Client: This site on a DUF6221 family protein from Streptosporangiaceae mixes exposed hydrophobic side chains with charged ones, many of them arginines. How does a helical minibinder cover the first kind while accommodating the second?

Target sequence: MDDLVALLLSGLAKDEKKARAAESGDDSEHVLQHSPARVLRDVEAKRRIVTEYVEALRVQTGFRETDSEESRREALELVCRALVTPYIDEIASPGA

Starting binder: SIEPLRALQYVILQRRDESLFPTYESLAYQLSEEELEEVIEELSYYDDEISRAMRRIVEEVLEEKREARRAHN

Predicted structure:
Amino acid sequence: MDDLVALLLSGLAKDEKKARAAESGDDSEHVLQHSPARVLRDVEAKRRIVTEYVEALRVQTGFRETDSEESRREALELVCRALVTPYIDEIASPGA
Amino acid sequence: SIEPLRALQYVILQRRDESLFPTYESLAYQLSEEELEEVIEELSYYDDEISRAMRRIVEEVLEEKREARRAHN
């Protein structure tokens, strides 16, 4: 669980850096599908998802979790796992 | 797969959290035109404001994909 959150935050920070570089200069080596401003809004929204997931994990470990809260936590995990996939591929292949 | 998008729909509707719409759009963008059409059909069974807003998001993403395909062809 903590590895998932750490990977997401690291990947989002990397995406933010790329988008901000595109805003401030001619970064033609990376052609964004969307404008840098849209990419930054997406990063912010994804960080909100990660925050919600972290809070749901706290409920699981520190408080009595209801069935509704369990369903929410499970849904957030599925979303986070979908969001992390591109970053895992970059990290998992350092070469032998 | 539309499964992560359905999961986020549940999360949004549970607390009517419109702040998550950008992430919903991001996941919708990952889907094929056929998958987007399926999501739109499913959302059409609901009449609340949040479900209509999510349907509109998916419809806009689908239209963008259709336009990109036509421009490429």
């Amino acid at each position: 669980m903590d590895d998932l959150v750490a990977l997401l935050l690291s990947g989002l920070a990397k995406d933010e850096k790329k988008a901000r570089a595109a805003e401030s200069g001619d970064d033609s080596e990376h052609v964004l599908q969307h404008s840098p401003a849209r990419v930054l809004r997406d990063v912010e929204a994804k960080r909100r998802i990660v925050t919600e997931y972290v809070e749901a994990l706290r409920v699981q470990t520190g408080f009595r979790e209801t069935d509704s809260e369990e369903s929410r936590r499970e849904a957030l995990e599925l979303v986070c796992r979908a969001l992390v996939t591109p970053y895992i591929d970059e990290i998992a292949s350092p070469g032998a | 797969s539309i499964e992560p998008l359905r999961a986020l729909q549940y999360v949004i509707l549970q607390r009517r959290d419109e702040s998550l719409f950008p992430t919903y759009e991001s996941l919708a963008y990952q889907l094929s035109e056929e998958e987007l059409e399926e999501v739109i059909e499913e959302l059409s069974y609901y009449d609340d404001e949040i479900s209509r807003a999510m349907r509109r998001i998916v419809e806009e993403v689908l239209e963008e994909k259709r336009e990109a395909r036509r421009a490429h062809n």

Consultant: At the outset, its first helix lies along target A75, L76, L78 and V79. Its second covers target A45, I49 and L83, with polar links to target R38 and R48. Every structure and binding effect here is a computed prediction, not a measurement.

Client: What happens with V11I+T23V+E38R+E41R in the binder?

Consultant: V11 rests on target L76 and T23 on target I49 and L83, while binder E38 and E41 have no stable partner. The set is predicted to strengthen binding and becomes the working design. I11 adds target A75, V23 adds target A45 and K46, and neither arginine makes lasting contact. Binder Q14 leaves target R72, but binder Q30 hydrogen-bonds to the backbone of target A82. Better hydrophobic coverage may explain the gain, though no mutation is isolated.

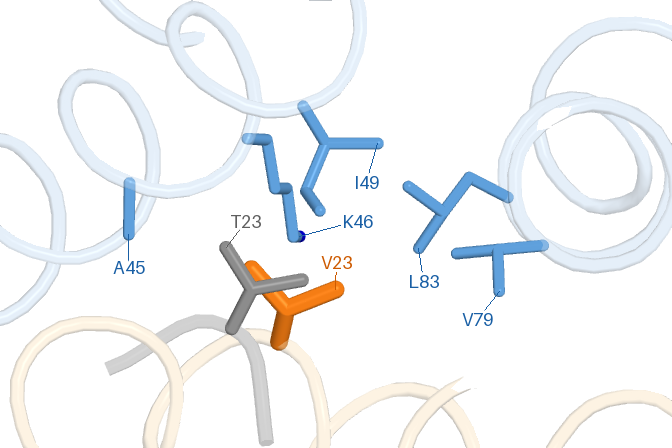
T23V beside target A45, K46, I49 and L83, with the old side chain gray, the new one orange and target residues blue. Each close-up shows one of several predicted models, with close polar atoms joined by dashes; the description keeps to bonds found in a majority of the models.

Client: How does L8F fare?

Consultant: L8 only grazes target I49 and V79. The mutation is predicted to weaken binding, so leucine stays. F8 sits against both, but binder L27 loses target A82. The ring may fill one space at the cost of shifting the neighbouring helix.

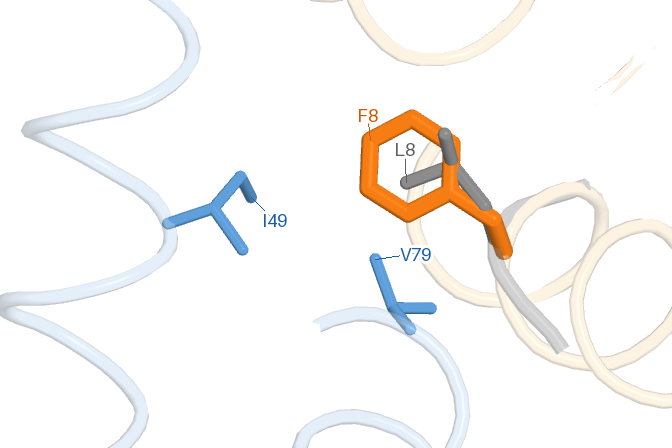
L8F with target I49 and V79.

Client: And Q30T?

Consultant: Q30 lies against target A82 and makes that backbone hydrogen bond. Predicted binding is essentially unchanged, and the working design keeps glutamine. T30 finds no lasting partner and binder L27 loses target V79, which suggests these contacts contribute little.

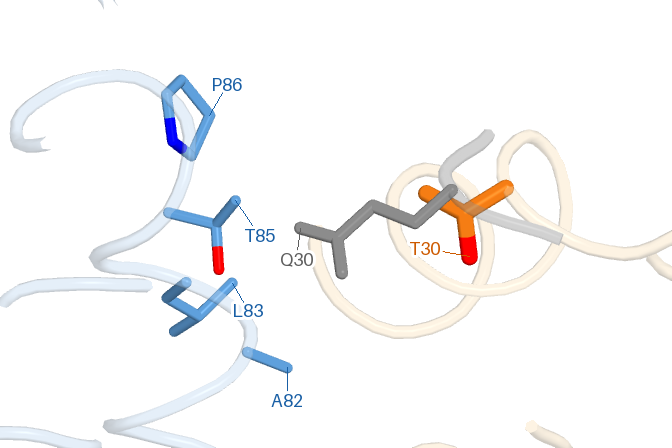
Q30T near target A82 and L83.

Client: What about A7I+I11H+V23K+L27V?

Consultant: A7 touches target A75 and L78; I11, target A75 and L76; V23, target A45, K46, I49 and L83; and L27, target V79, A82 and L83. The variant is far less likely to bind, by the model, and is dropped. No reliable bound arrangement emerges. Putting polar histidine and charged lysine on hydrophobic surface is a plausible cause, but the size changes could matter too.

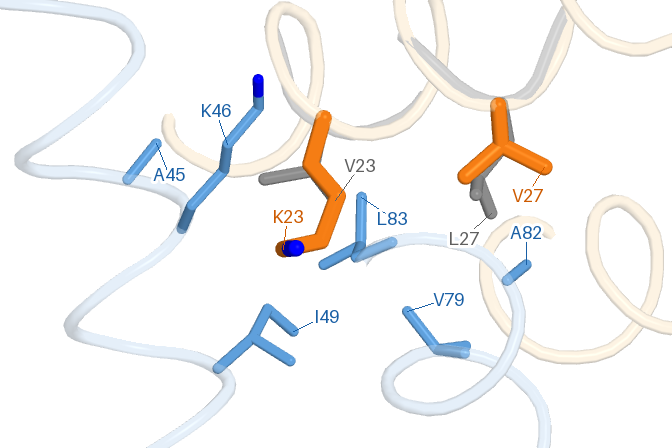
V23K+L27V overlaid on the working design's pose, near target A45, I49, V79 and L83.

Client: What does P4A+L8F+Q30K do?

Consultant: P4 and Q30 both meet target A82, and L8 brushes target I49 and V79. This round brings a large predicted loss and is set aside. The model cannot place the binder with confidence. L8F alone costs less, so shrinking the proline or introducing lysine probably adds to the damage.

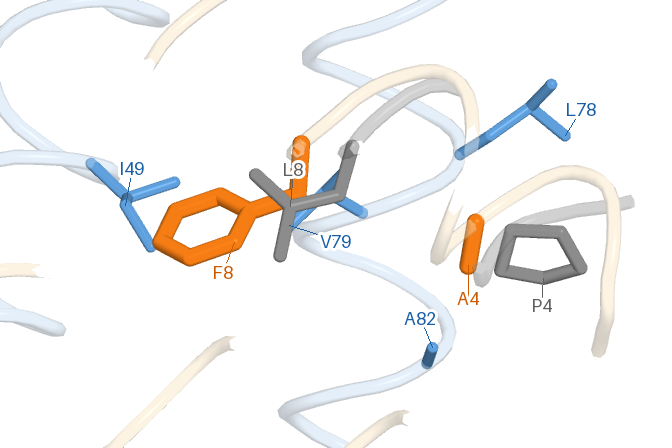
P4A+L8F with target I49, L78, V79 and A82.

Client: What comes of S19Q?

Consultant: S19 hydrogen-bonds to target R48. Glutamine is predicted to strengthen binding and joins the working design. Q19 lies against that arginine, though without the hydrogen bond in this structure. Its greater length probably covers more of the arginine while remaining polar enough for the charged surroundings.

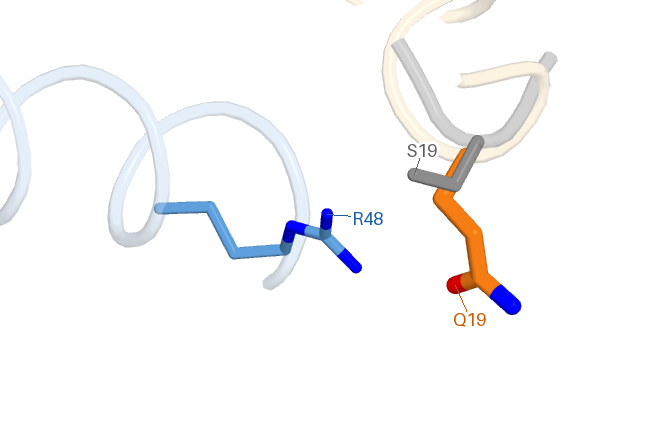
S19Q beside target R48.

Client: How about A7I+L8P+R15L+Q30N?

Consultant: A7 meets target A75 and L78, L8 meets target V79, and Q30 bonds to the backbone of target A82. R15 forms a salt bridge with target E52, close to the like charge of target R72. Binding is predicted to weaken sharply, and the set is discarded. The binder's placement becomes uncertain. Proline within a helix removes a backbone hydrogen bond and may distort it, although the lost salt bridge or bulkier position 7 could also contribute.

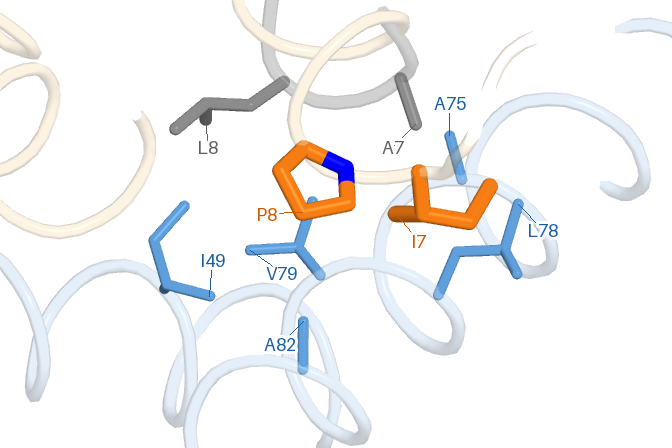
A7I+L8P overlaid on the working design's pose, near target I49, A75, L78 and V79.

Client: What is the effect of V23I?

Consultant: V23 sits among target A45, K46, I49 and L83. The model gives a large predicted loss, so valine remains. I23 reaches the same residues, while binder P22 loses target D42. The contacts hardly explain so large an effect, but the extra carbon may crowd a space that valine already fills.

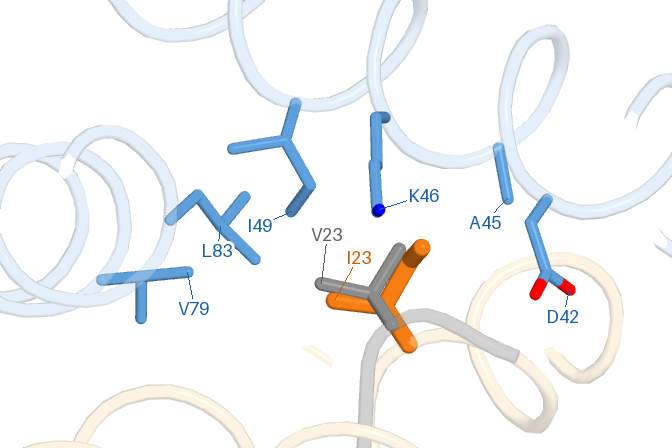
V23I among target D42, A45, K46, I49 and L83.

Client: And P22I+E25D+L27M?

Consultant: P22 touches target D42 and A45, E25 pairs with target R38, and L27 covers target V79, A82 and L83. A predicted gain makes this variant the working design. I22 lies across target R38, R41 and D42, D25 keeps the salt bridge, and M27 retains only target L83. Binder L20 gains target A45, while binder L8 and V23 lose target V79 and L83, respectively. Isoleucine may suit the carbon stems of those charged side chains, but the credit belongs to the set.

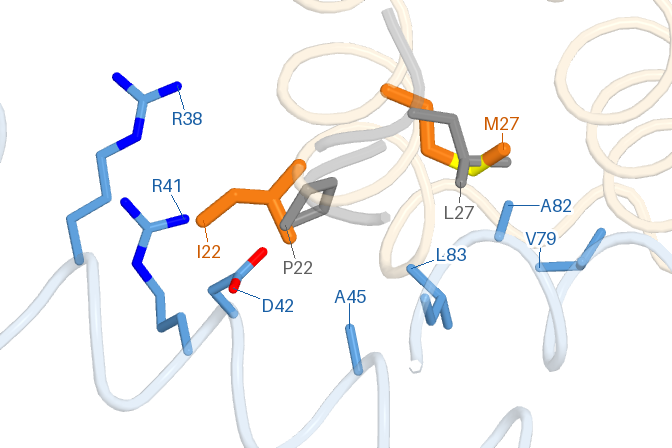
P22I+L27M with target R38, R41, D42 and L83.

Client: What follows from Q14R+I22P+D25E?

Consultant: Q14 is back against target R72, I22 spans target R38, R41 and D42, and D25 pairs with target R38. The combination is less likely to bind, by the model, and is not kept. R14 hydrogen-bonds to target S68 and E25 preserves the salt bridge, but P22 merely skims target D42. That fits a useful role for I22, without separating it from the other mutations.

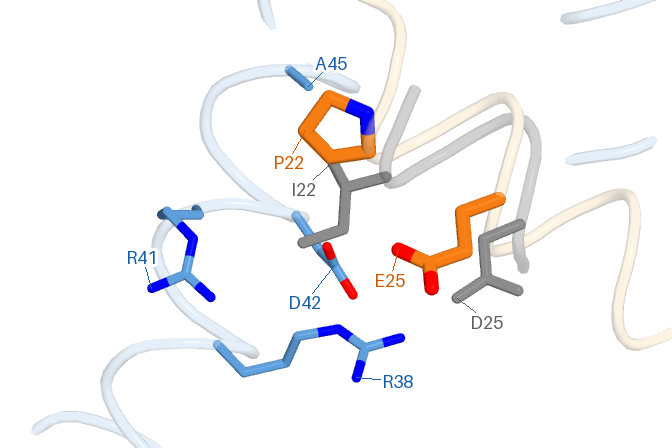
I22P+D25E with target R38, R41 and D42.

Client: Where does P4W+Y10S+Q19I lead?

Consultant: P4 rests on target A82 and Y10 on target S71 and A75, while Q19 now both touches and hydrogen-bonds to target R48. The predicted loss is large, and the working design stands. There is no dependable structure to inspect. Tryptophan may be too bulky, serine gives up the ring's surface, and isoleucine's side chain cannot hydrogen-bond; any could be responsible.

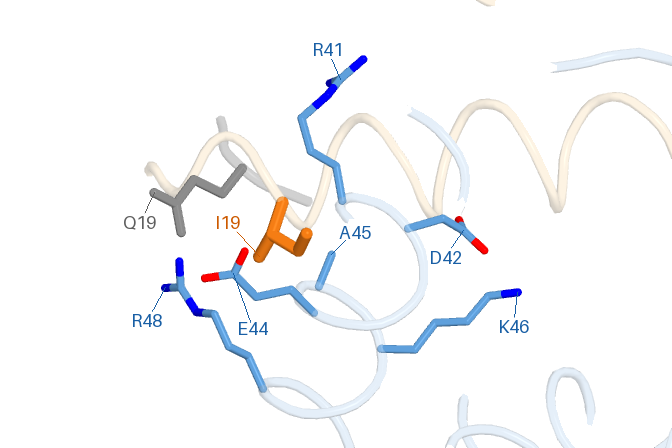
Q19I overlaid on the working design's pose, near target R41, A45 and R48.

Client: What about P4K+L8Q+R15Q+I22A?

Consultant: P4 meets target A82, L8 lightly touches target I49 and V79, R15 lies against target R72, and I22 covers target R38, R41 and D42. These mutations are predicted to weaken binding greatly and are left behind. The model settles on no convincing complex. Stripping hydrophobic surface from both helices is a likely reason, though individual effects are unresolved.

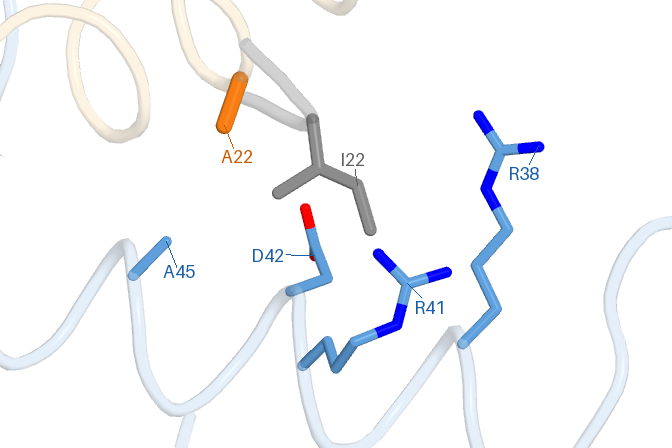
I22A overlaid on the working design's pose, near target R38, R41 and D42.

Client: How does V23I behave now that I22 is next door?

Consultant: V23 currently contacts target A45, K46 and I49. The result is a predicted loss, milder than before, and valine stays. I23 loses target I49, binder L20 loses target A45, and binder I22 loses target R38. Despite some new contacts elsewhere, the larger side chain seems to unsettle the second helix.

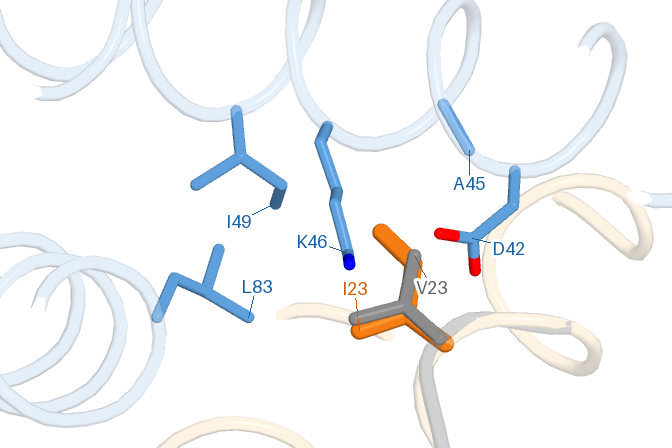
V23I near target A45, K46 and I49.

Client: And I11Y?

Consultant: I11 sits on target A75 and L76. With tyrosine, the design is much less likely to bind, by the model, so isoleucine is retained. Y11 keeps target L76 and reaches target E52, but both it and binder Y10 lose target A75. The long ring probably keeps the helix from lying close to that small alanine.

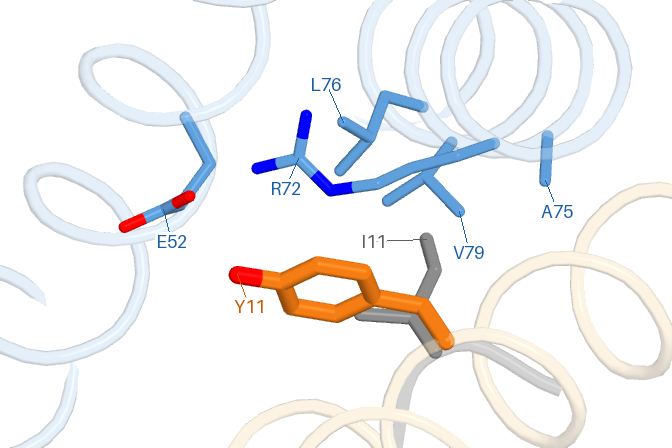
I11Y with target E52, A75 and L76.

Client: What does E3R change?

Consultant: E3 makes only glancing contact with target L78. Predicted binding stays about level, and the mutation is not adopted. R3 leans on that leucine, while binder Y10 loses target A75. These changes may offset each other, or charge may matter little at this edge.

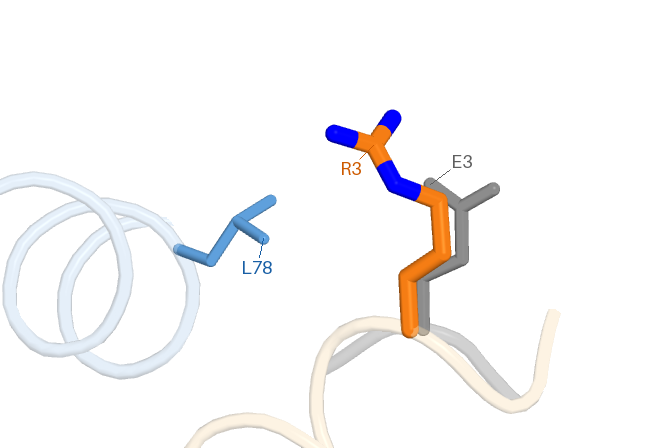
E3R beside target L78.

Client: How does V23R turn out?

Consultant: V23 still nestles against target A45, K46 and I49. Arginine is predicted to weaken binding severely and is rejected. No trustworthy binding position remains. A long, positive side chain probably suits neither the tight space nor the neighbouring target lysine.

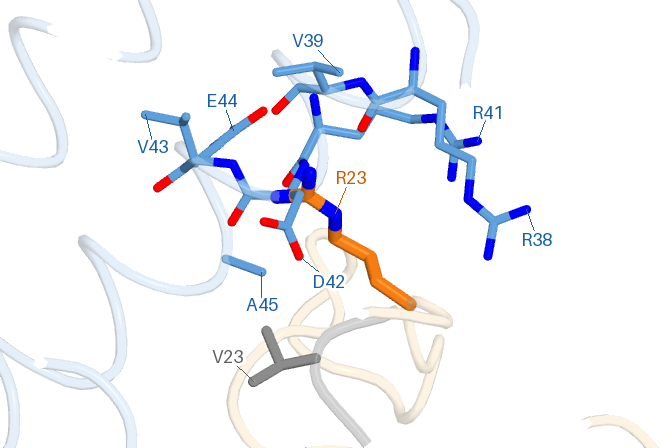
V23R overlaid on the working design's pose, near target R38, D42 and A45.

Client: Which design comes out best overall?

Consultant: The one carrying V11I+S19Q+P22I+T23V+E25D+L27M+E38R+E41R. It has a confidently modelled interface and a large predicted gain over the start.

Final binder: SIEPLRALQYIILQRRDEQLFIVYDSMAYQLSEEELERVIRELSYYDDEISRAMRRIVEEVLEEKREARRAHN

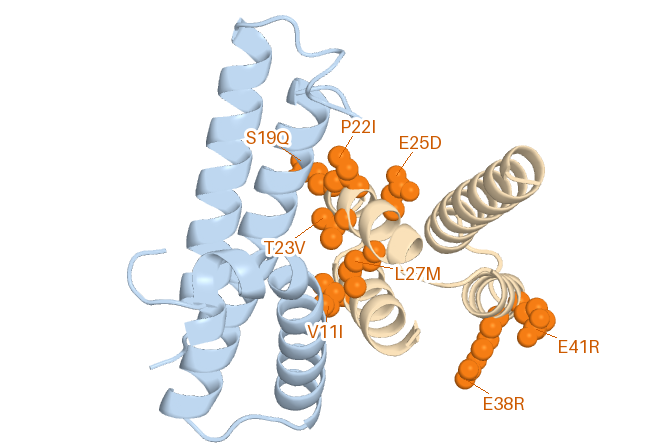
The whole final complex, with the target pale blue, the binder pale orange and side chains that differ from the start as orange spheres.

Client: So what does this target want from a binder?

Consultant: The predictions favor compact hydrophobic side chains at the centre. The clearest cases are binder V23 against target A45, K46 and I49, and binder I11 against target A75 and L76. Binder P4, A7, Y10, L20 and M27 extend that surface, although their separate contributions are untested.

Along the charged rim, they favor a long, polar binder Q19 at target R48 and, less certainly, binder I22 across the stems of target R38 and R41. Binder D17 and D25 supply salt bridges to target R48 and R38, and binder S26 hydrogen-bonds to target D42. Binder positions 3 and 30 look more forgiving.

The predictions argue against aromatic rings at binder positions 8 and 11, and against extra bulk or positive charge at 23, where even one added carbon brings a predicted loss.